Reading a nanobody interface, one round of mutations at a time

The target is a putative zinc ribbon domain-containing protein from Bacillota, possibly just one domain of it. The site spans several helices and neighbouring loops, and offers a mix of aromatic, aliphatic and polar side chains.

Target sequence: MKICQSCGMGIEQDEQKGTNVDATLSEEYCIFCFKDGAFTNDLTIDQYVEIGLDYSPEYQAAGTEEEKTRIKVQARTYLATLKRWK

Starting nanobody (VHH): QVQLVESGGGLVQPGGSLRLSCAASGSTFIFSVMGWYRQAPGKQRELVAHISFLGSTNYADSVKGRFTISRDNAKNTVYLQMNSLKPEDTAVYYCNERSVIFGSPKGGNRVELDSWGQGTQVTVSS

Residues are numbered sequentially along each chain, not by an antibody scheme. Structures and binding changes alike come from a model's predictions of each variant, not from measurements. Each round mutates the binder and compares it with the reference, the best design so far.

Problem: Round 1 makes Ser27Gly/Phe102Leu. In CDR1, Ser27 only grazes the target's Met9 and Gly10, while in CDR3, Phe102 rests on its Tyr48 and Ile51. What do smaller residues do?

Solution: The pair is expected to help and becomes the reference. Gly27 brushes the target's Gln16. Leu102 keeps both of the ring's contacts and adds a backbone hydrogen bond to the target's Asn41. Leucine may seat the loop better, though neither mutation is tested alone.

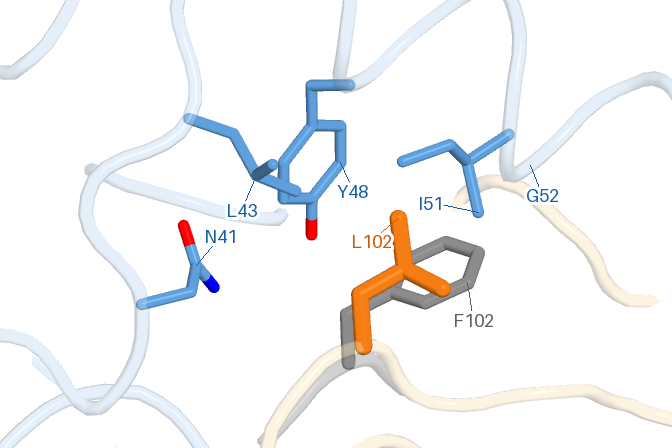
Phe102Leu near the target's Asn41, Tyr48 and Ile51, with the old side chain gray, the new one orange and target residues blue. Here and below, any dashes link polar atoms that lie close in one sampled model; the description keeps to bonds found in a majority of the models.

Problem: Round 2 makes Ser56Asn in CDR2, where serine lies against the target's Glu58. How does an amide fare?

Solution: The variant is a far better predicted binder and is carried forward. Asn56 hydrogen-bonds to the target's Glu58, Arg70 and Gln74, and binder Ile30 gains a backbone bond to the target's Cys7. The longer amide, both donor and acceptor, probably reaches partners that serine cannot.

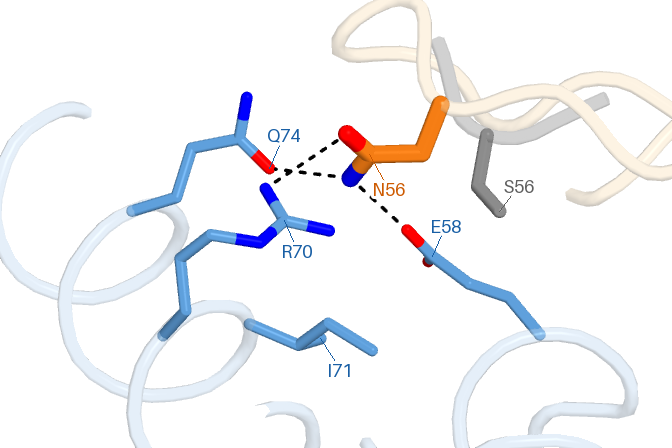
Ser56Asn beside the target's Glu58, Arg70 and Gln74.

Problem: Round 3 makes Ile101Phe in CDR3. Isoleucine touches the target's Phe32. Does a ring change things?

Solution: The swap is predicted to be harmless but no gain, so the reference stays. Phe101 meets the same partner, suggesting that either hydrophobic side chain serves.

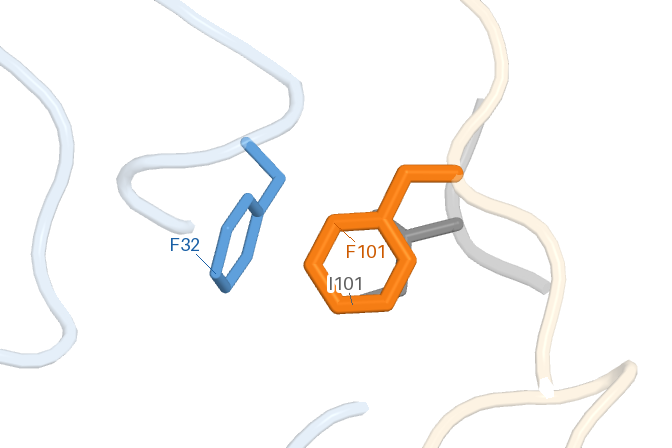
Ile101Phe next to the target's Phe32.

Problem: Round 4 makes Phe29Gly in CDR1, removing a ring that leans on the target's Met9. What follows?

Solution: This design is more likely to bind, by the model, and takes over as the reference. Gly29 only skims the target's Cys7, Gly8 and Met9. Binder Leu102 now reaches the target's Gly52, and binder Arg110 trades a salt bridge with the target's Asp54 for packing and a hydrogen bond with Tyr55. Shedding bulk may let the loops settle better.

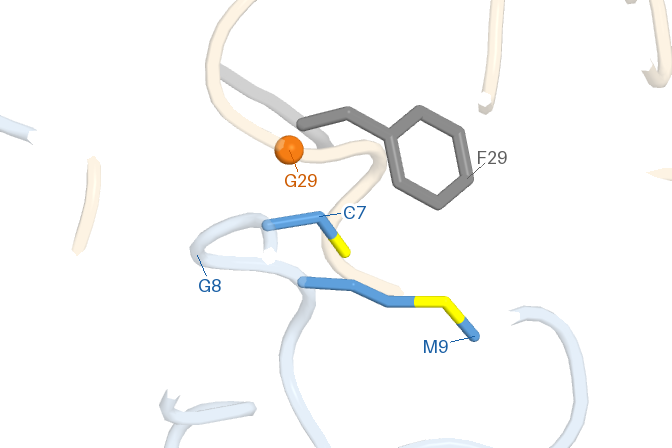
Phe29Gly by the target's Cys7, Gly8 and Met9.

Problem: Round 5 makes Leu54Asp in CDR2. Leucine covers the target's Gln74, Ala75 and Tyr78, and its backbone hydrogen-bonds to Gln74. How does a charge fit?

Solution: It is expected to hurt badly and is dropped. Asp54 retains only packing on Gln74, and binder Asn56 loses its bond to that residue. A carboxylate is probably costly to bury on this partly nonpolar surface, near the target's acidic Glu58.

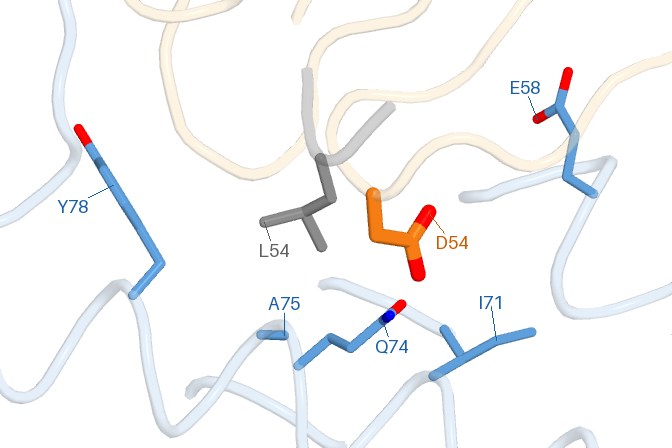
Leu54Asp among the target's Glu58, Gln74, Ala75 and Tyr78.

Problem: Round 6 makes Ile101Pro, again at the residue facing the target's Phe32. What does proline do here?

Solution: The model rates this variant much less likely to bind, and Ile101 stays. Pro101 still touches Phe32, but binder Ser104 loses its backbone bond to that residue, and binder Pro105 leaves the target's Ile31 and Phe32. Proline's constrained backbone likely reshapes CDR3.

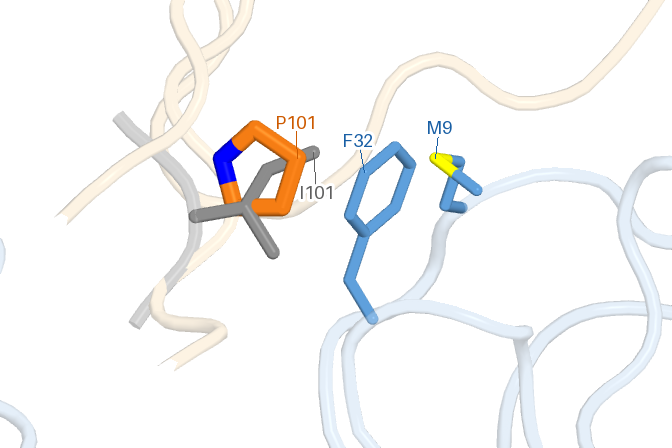
Ile101Pro with the target's Met9 and Phe32.

Problem: Round 7 makes Ile30Tyr/Ser52Asn. In CDR1, Ile30 nestles against the target's Ala75, Tyr78 and Leu79 and bonds backbone to backbone with Cys7. In CDR2, Ser52 hydrogen-bonds to the target's Glu58. What happens when both grow?

Solution: The result is a poorer predicted binder, docked differently, and is set aside. Tyr30 now meets the target's Leu53, Ile71, Ala75 and Gln74, while Asn52 lands on its Phe32. One or both may be too large for the earlier fit.

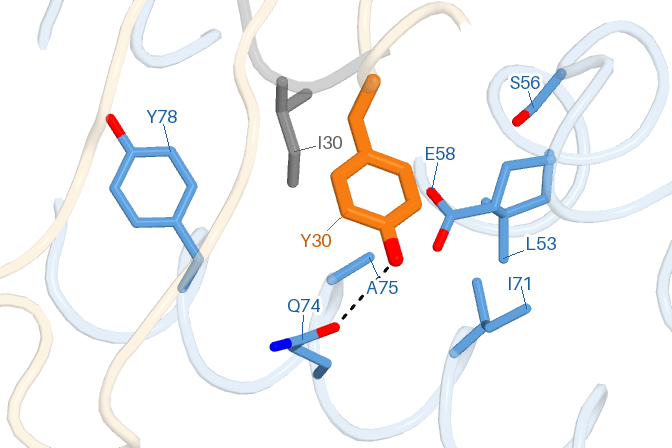
Ile30Tyr with the target's Leu53, Ile71, Gln74, Ala75 and Tyr78.

Problem: Round 8 makes Thr28Ser in CDR1, where threonine just brushes the target's Met9. Does its methyl group matter?

Solution: No real change is predicted, and Thr28 remains. Ser28 grazes the target's Met9 and Gly10, so the position seems peripheral.

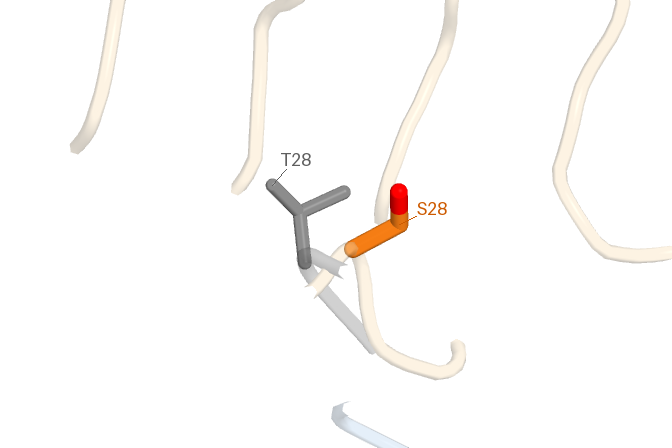
Thr28Ser, with no target residue close enough to be drawn.

Problem: Round 9 makes Phe53Gln in CDR2, replacing a ring that rests on the target's Tyr78. What is the effect?

Solution: The mutation is predicted to be harmless, and the reference is unchanged. Gln53 finds no lasting partner, which suggests the ring contact contributes little.

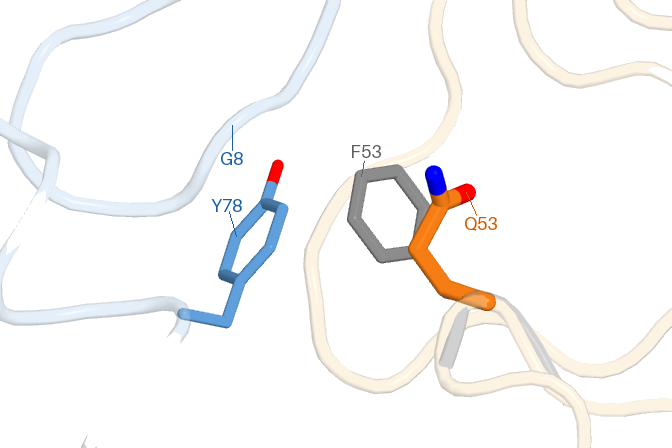
Phe53Gln near the target's Gly8 and Tyr78.

Problem: Round 10 makes Gly26Pro/Gly29Tyr in CDR1. Gly26 has no regular partner, and Gly29 skims the target's Cys7, Gly8 and Met9. How does the loop respond?

Solution: The pair is predicted to be very harmful and is discarded. Both new residues press on the target's Met9 and Phe32, and Pro26 makes a backbone bond to its Gln16. Binder Ser104 and Pro105 lose their hold on Phe32, so CDR1 may be crowding out CDR3.

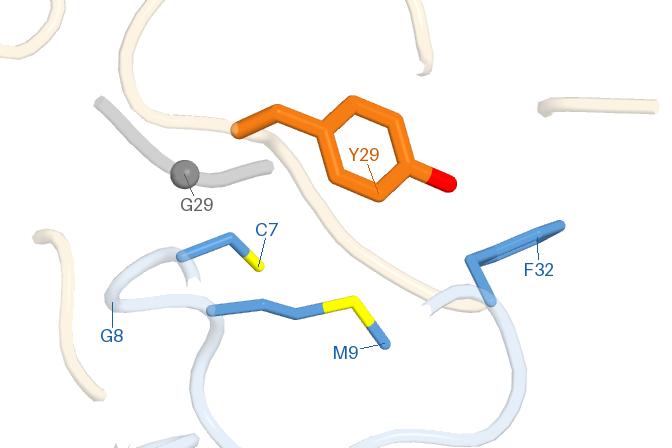
Gly29Tyr beside the target's Cys7, Gly8, Met9 and Phe32.

Problem: Round 11 makes Val100Thr in CDR3. Valine contacts the target's Gly52 and Tyr55. Does a hydroxyl make a difference?

Solution: Predicted binding holds about level, and Val100 is kept. Thr100 loses Gly52 but stays on Tyr55, probably because its branched shape resembles valine's.

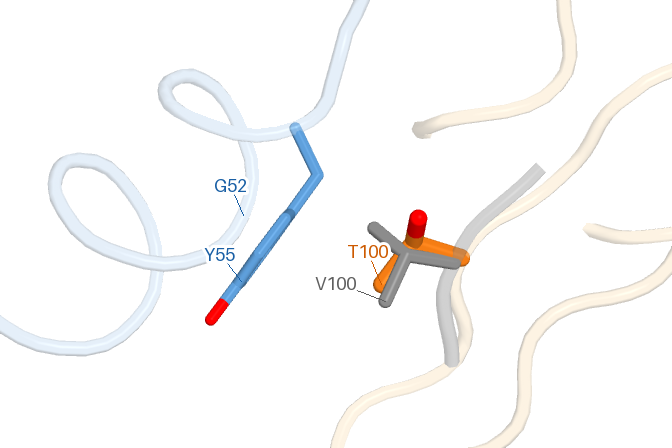
Val100Thr against the target's Gly52 and Tyr55.

Problem: Round 12 makes Leu102Thr. Leucine sits on the target's Tyr48, Ile51 and Gly52, with a backbone bond to Asn41. How does threonine do here?

Solution: It is expected to hurt, so leucine stays. Thr102 keeps all but the Gly52 contact, while binder Ser104 loses its bond to the target's Phe32. A shorter, polar side chain likely fills this hydrophobic patch less well.

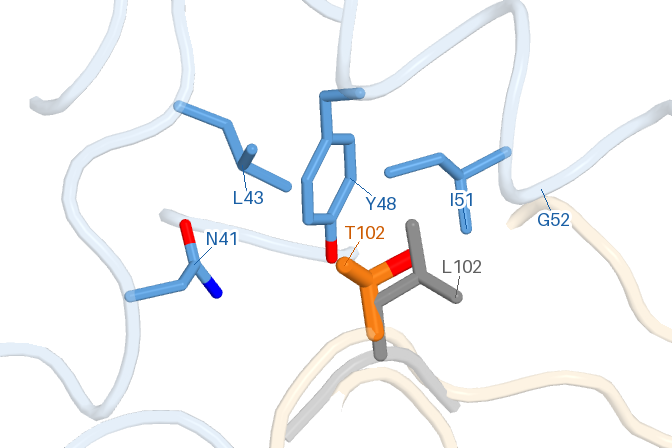
Leu102Thr among the target's Asn41, Tyr48, Ile51 and Gly52.

Problem: Round 13 makes Gly29Phe/Ile101Gly. Gly29 lightly touches the target's Cys7, Gly8 and Met9, and Ile101 lies on its Phe32. What comes of moving bulk between loops?

Solution: The variant is a much poorer predicted binder and is not kept. Phe29 contacts the target's Cys7, Met9 and Phe32, while Gly101 makes no consistent contact. Round 4 already disfavors Phe29, and stripping position 101 may add to the cost.

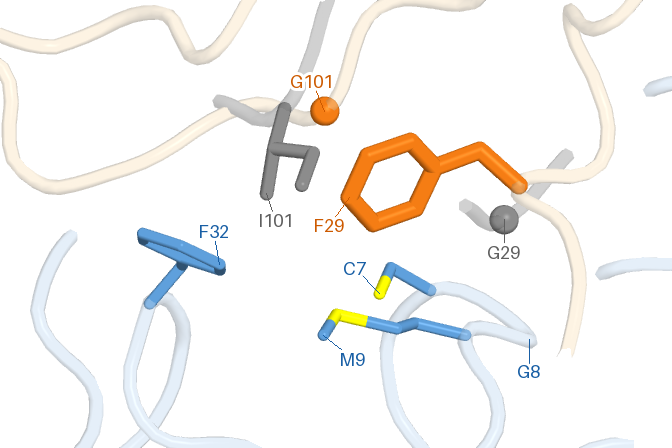
Gly29Phe/Ile101Gly with the target's Cys7, Gly8, Met9 and Phe32.

Problem: Round 14 makes Gly26Pro/Phe53Trp. Gly26 lacks a regular partner, and Phe53 touches the target's Tyr78. How does this pairing fare?

Solution: It is expected neither to help nor to hurt, and the reference stands. Pro26 meets the target's Gln16, and Trp53 stays on Tyr78. Since Pro26 is tolerated here, Tyr29 is the likelier culprit in round 10.

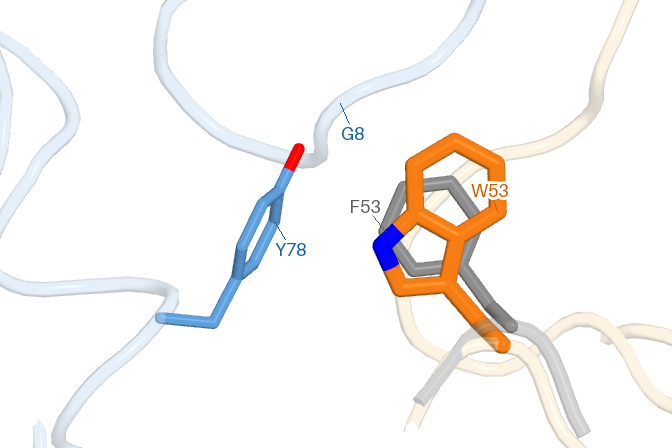
Phe53Trp near the target's Gly8 and Tyr78.

Problem: Round 15 makes Gly27Ala/Leu54Phe. Gly27 grazes the target's Met9 and Gly10, while Leu54 lies across its Gln74, Ala75 and Tyr78. What does added hydrophobic bulk do?

Solution: The pair is predicted to be harmless, with no gain to carry forward. Ala27 rests on Met9. Phe54 covers Gln74 and Ala75 without leucine's Tyr78 contact or backbone bond, so those appear dispensable.

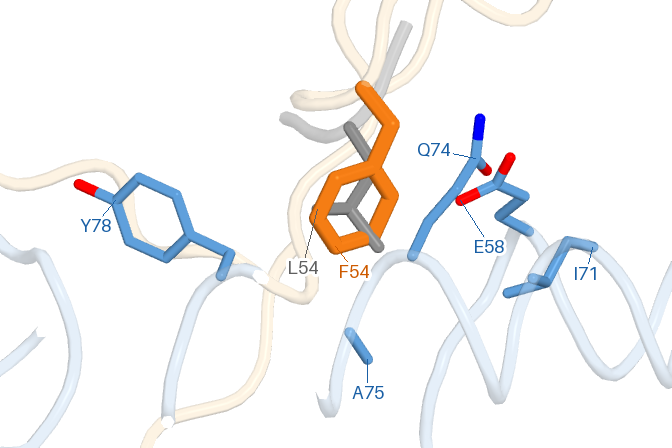
Leu54Phe with the target's Gln74, Ala75 and Tyr78.

Problem: Round 16 makes Leu54His/Asn58Met in CDR2. Leu54 sits on the same three target residues, and Asn58 scarcely reaches the target's Ala61. What is the outcome?

Solution: The model finds this design more likely to bind, and it becomes the reference. His54 lies on Gln74 and Ala75, and Met58 has no lasting partner. Elsewhere, binder Ser25 gains a backbone bond to the target's Gln16. A polar ring may suit this partly polar surface, but the contacts do not clearly explain the gain, and neither mutation is isolated.

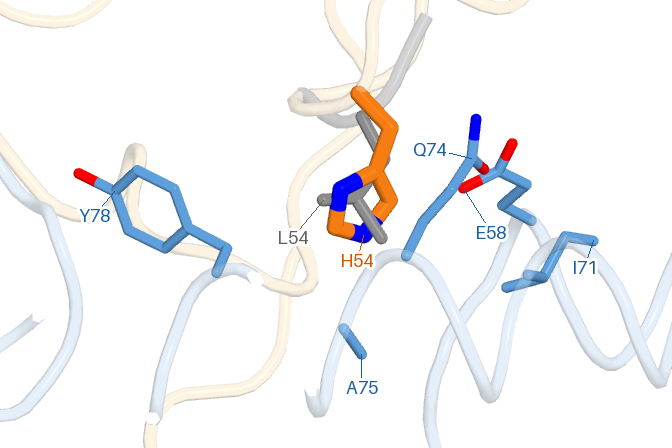
Leu54His with the target's Gln74, Ala75 and Tyr78.

Problem: Round 17 makes His54Gly/Leu102Lys. His54 contacts the target's Gln74 and Ala75, and Leu102 its Asn41, Tyr48, Ile51 and Gly52. What happens?

Solution: The pair is expected to hurt severely and is dropped. The model cannot place the binder with confidence, so no new contacts can be read. Lost packing at 54, a charge on the hydrophobic patch at 102, or both may be responsible.

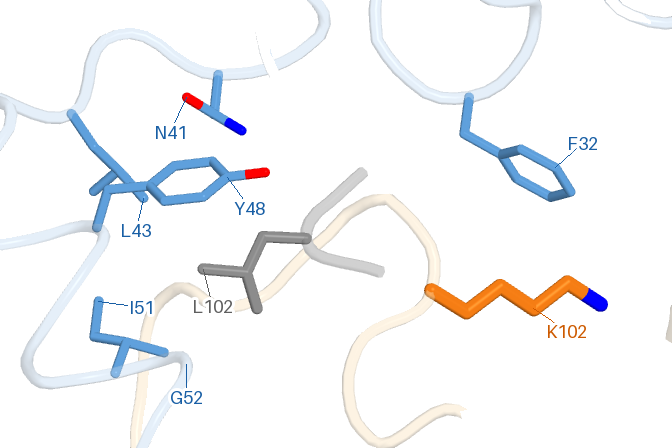
Leu102Lys, overlaid on the reference's pose, with the target's Asn41, Tyr48, Ile51 and Gly52.

The best design overall comes from round 16 and carries Ser27Gly/Phe29Gly/Leu54His/Ser56Asn/Asn58Met/Phe102Leu. It is a far better predicted binder than the start, with a confidently modelled interface.

Final sequence: QVQLVESGGGLVQPGGSLRLSCAASGGTGIFSVMGWYRQAPGKQRELVAHISFHGNTMYADSVKGRFTISRDNAKNTVYLQMNSLKPEDTAVYYCNERSVILGSPKGGNRVELDSWGQGTQVTVSS

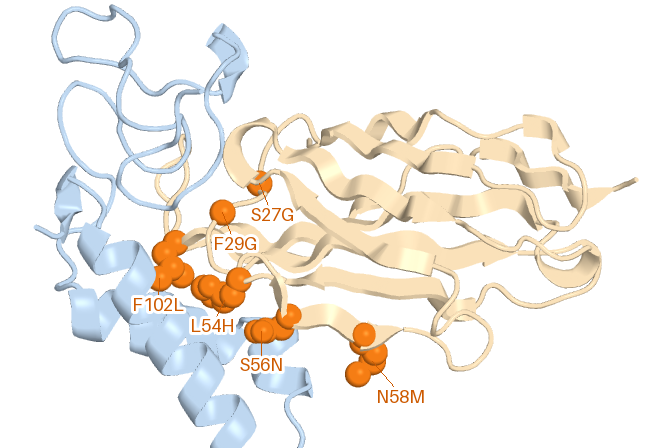
The whole final complex, target pale blue and binder pale orange, with side chains that differ from the start as orange spheres.

For this target, the predictions favor an amide at binder position 56, bonding to the target's Glu58 and Gln74, and leucine at 102, on its Tyr48, Ile51 and Gly52. They favor a sizeable hydrophobic residue at 101 against the target's Phe32, and leucine or a ring at 54 over its Gln74 and Ala75. Glycine suits binder position 29, and Ile30 and Ser52 are best retained, though they are tested only together. Positions 28, 53 and 100 tolerate the changes tried.

The predictions argue against aspartate at 54, proline at 101, threonine at 102 and aromatic bulk at 29, and against pairing glycine at 54 with lysine at 102. They also favor leaving binder Ser104 and Pro105 in place on the target's Phe32, since several poorer predicted binders loosen that grip.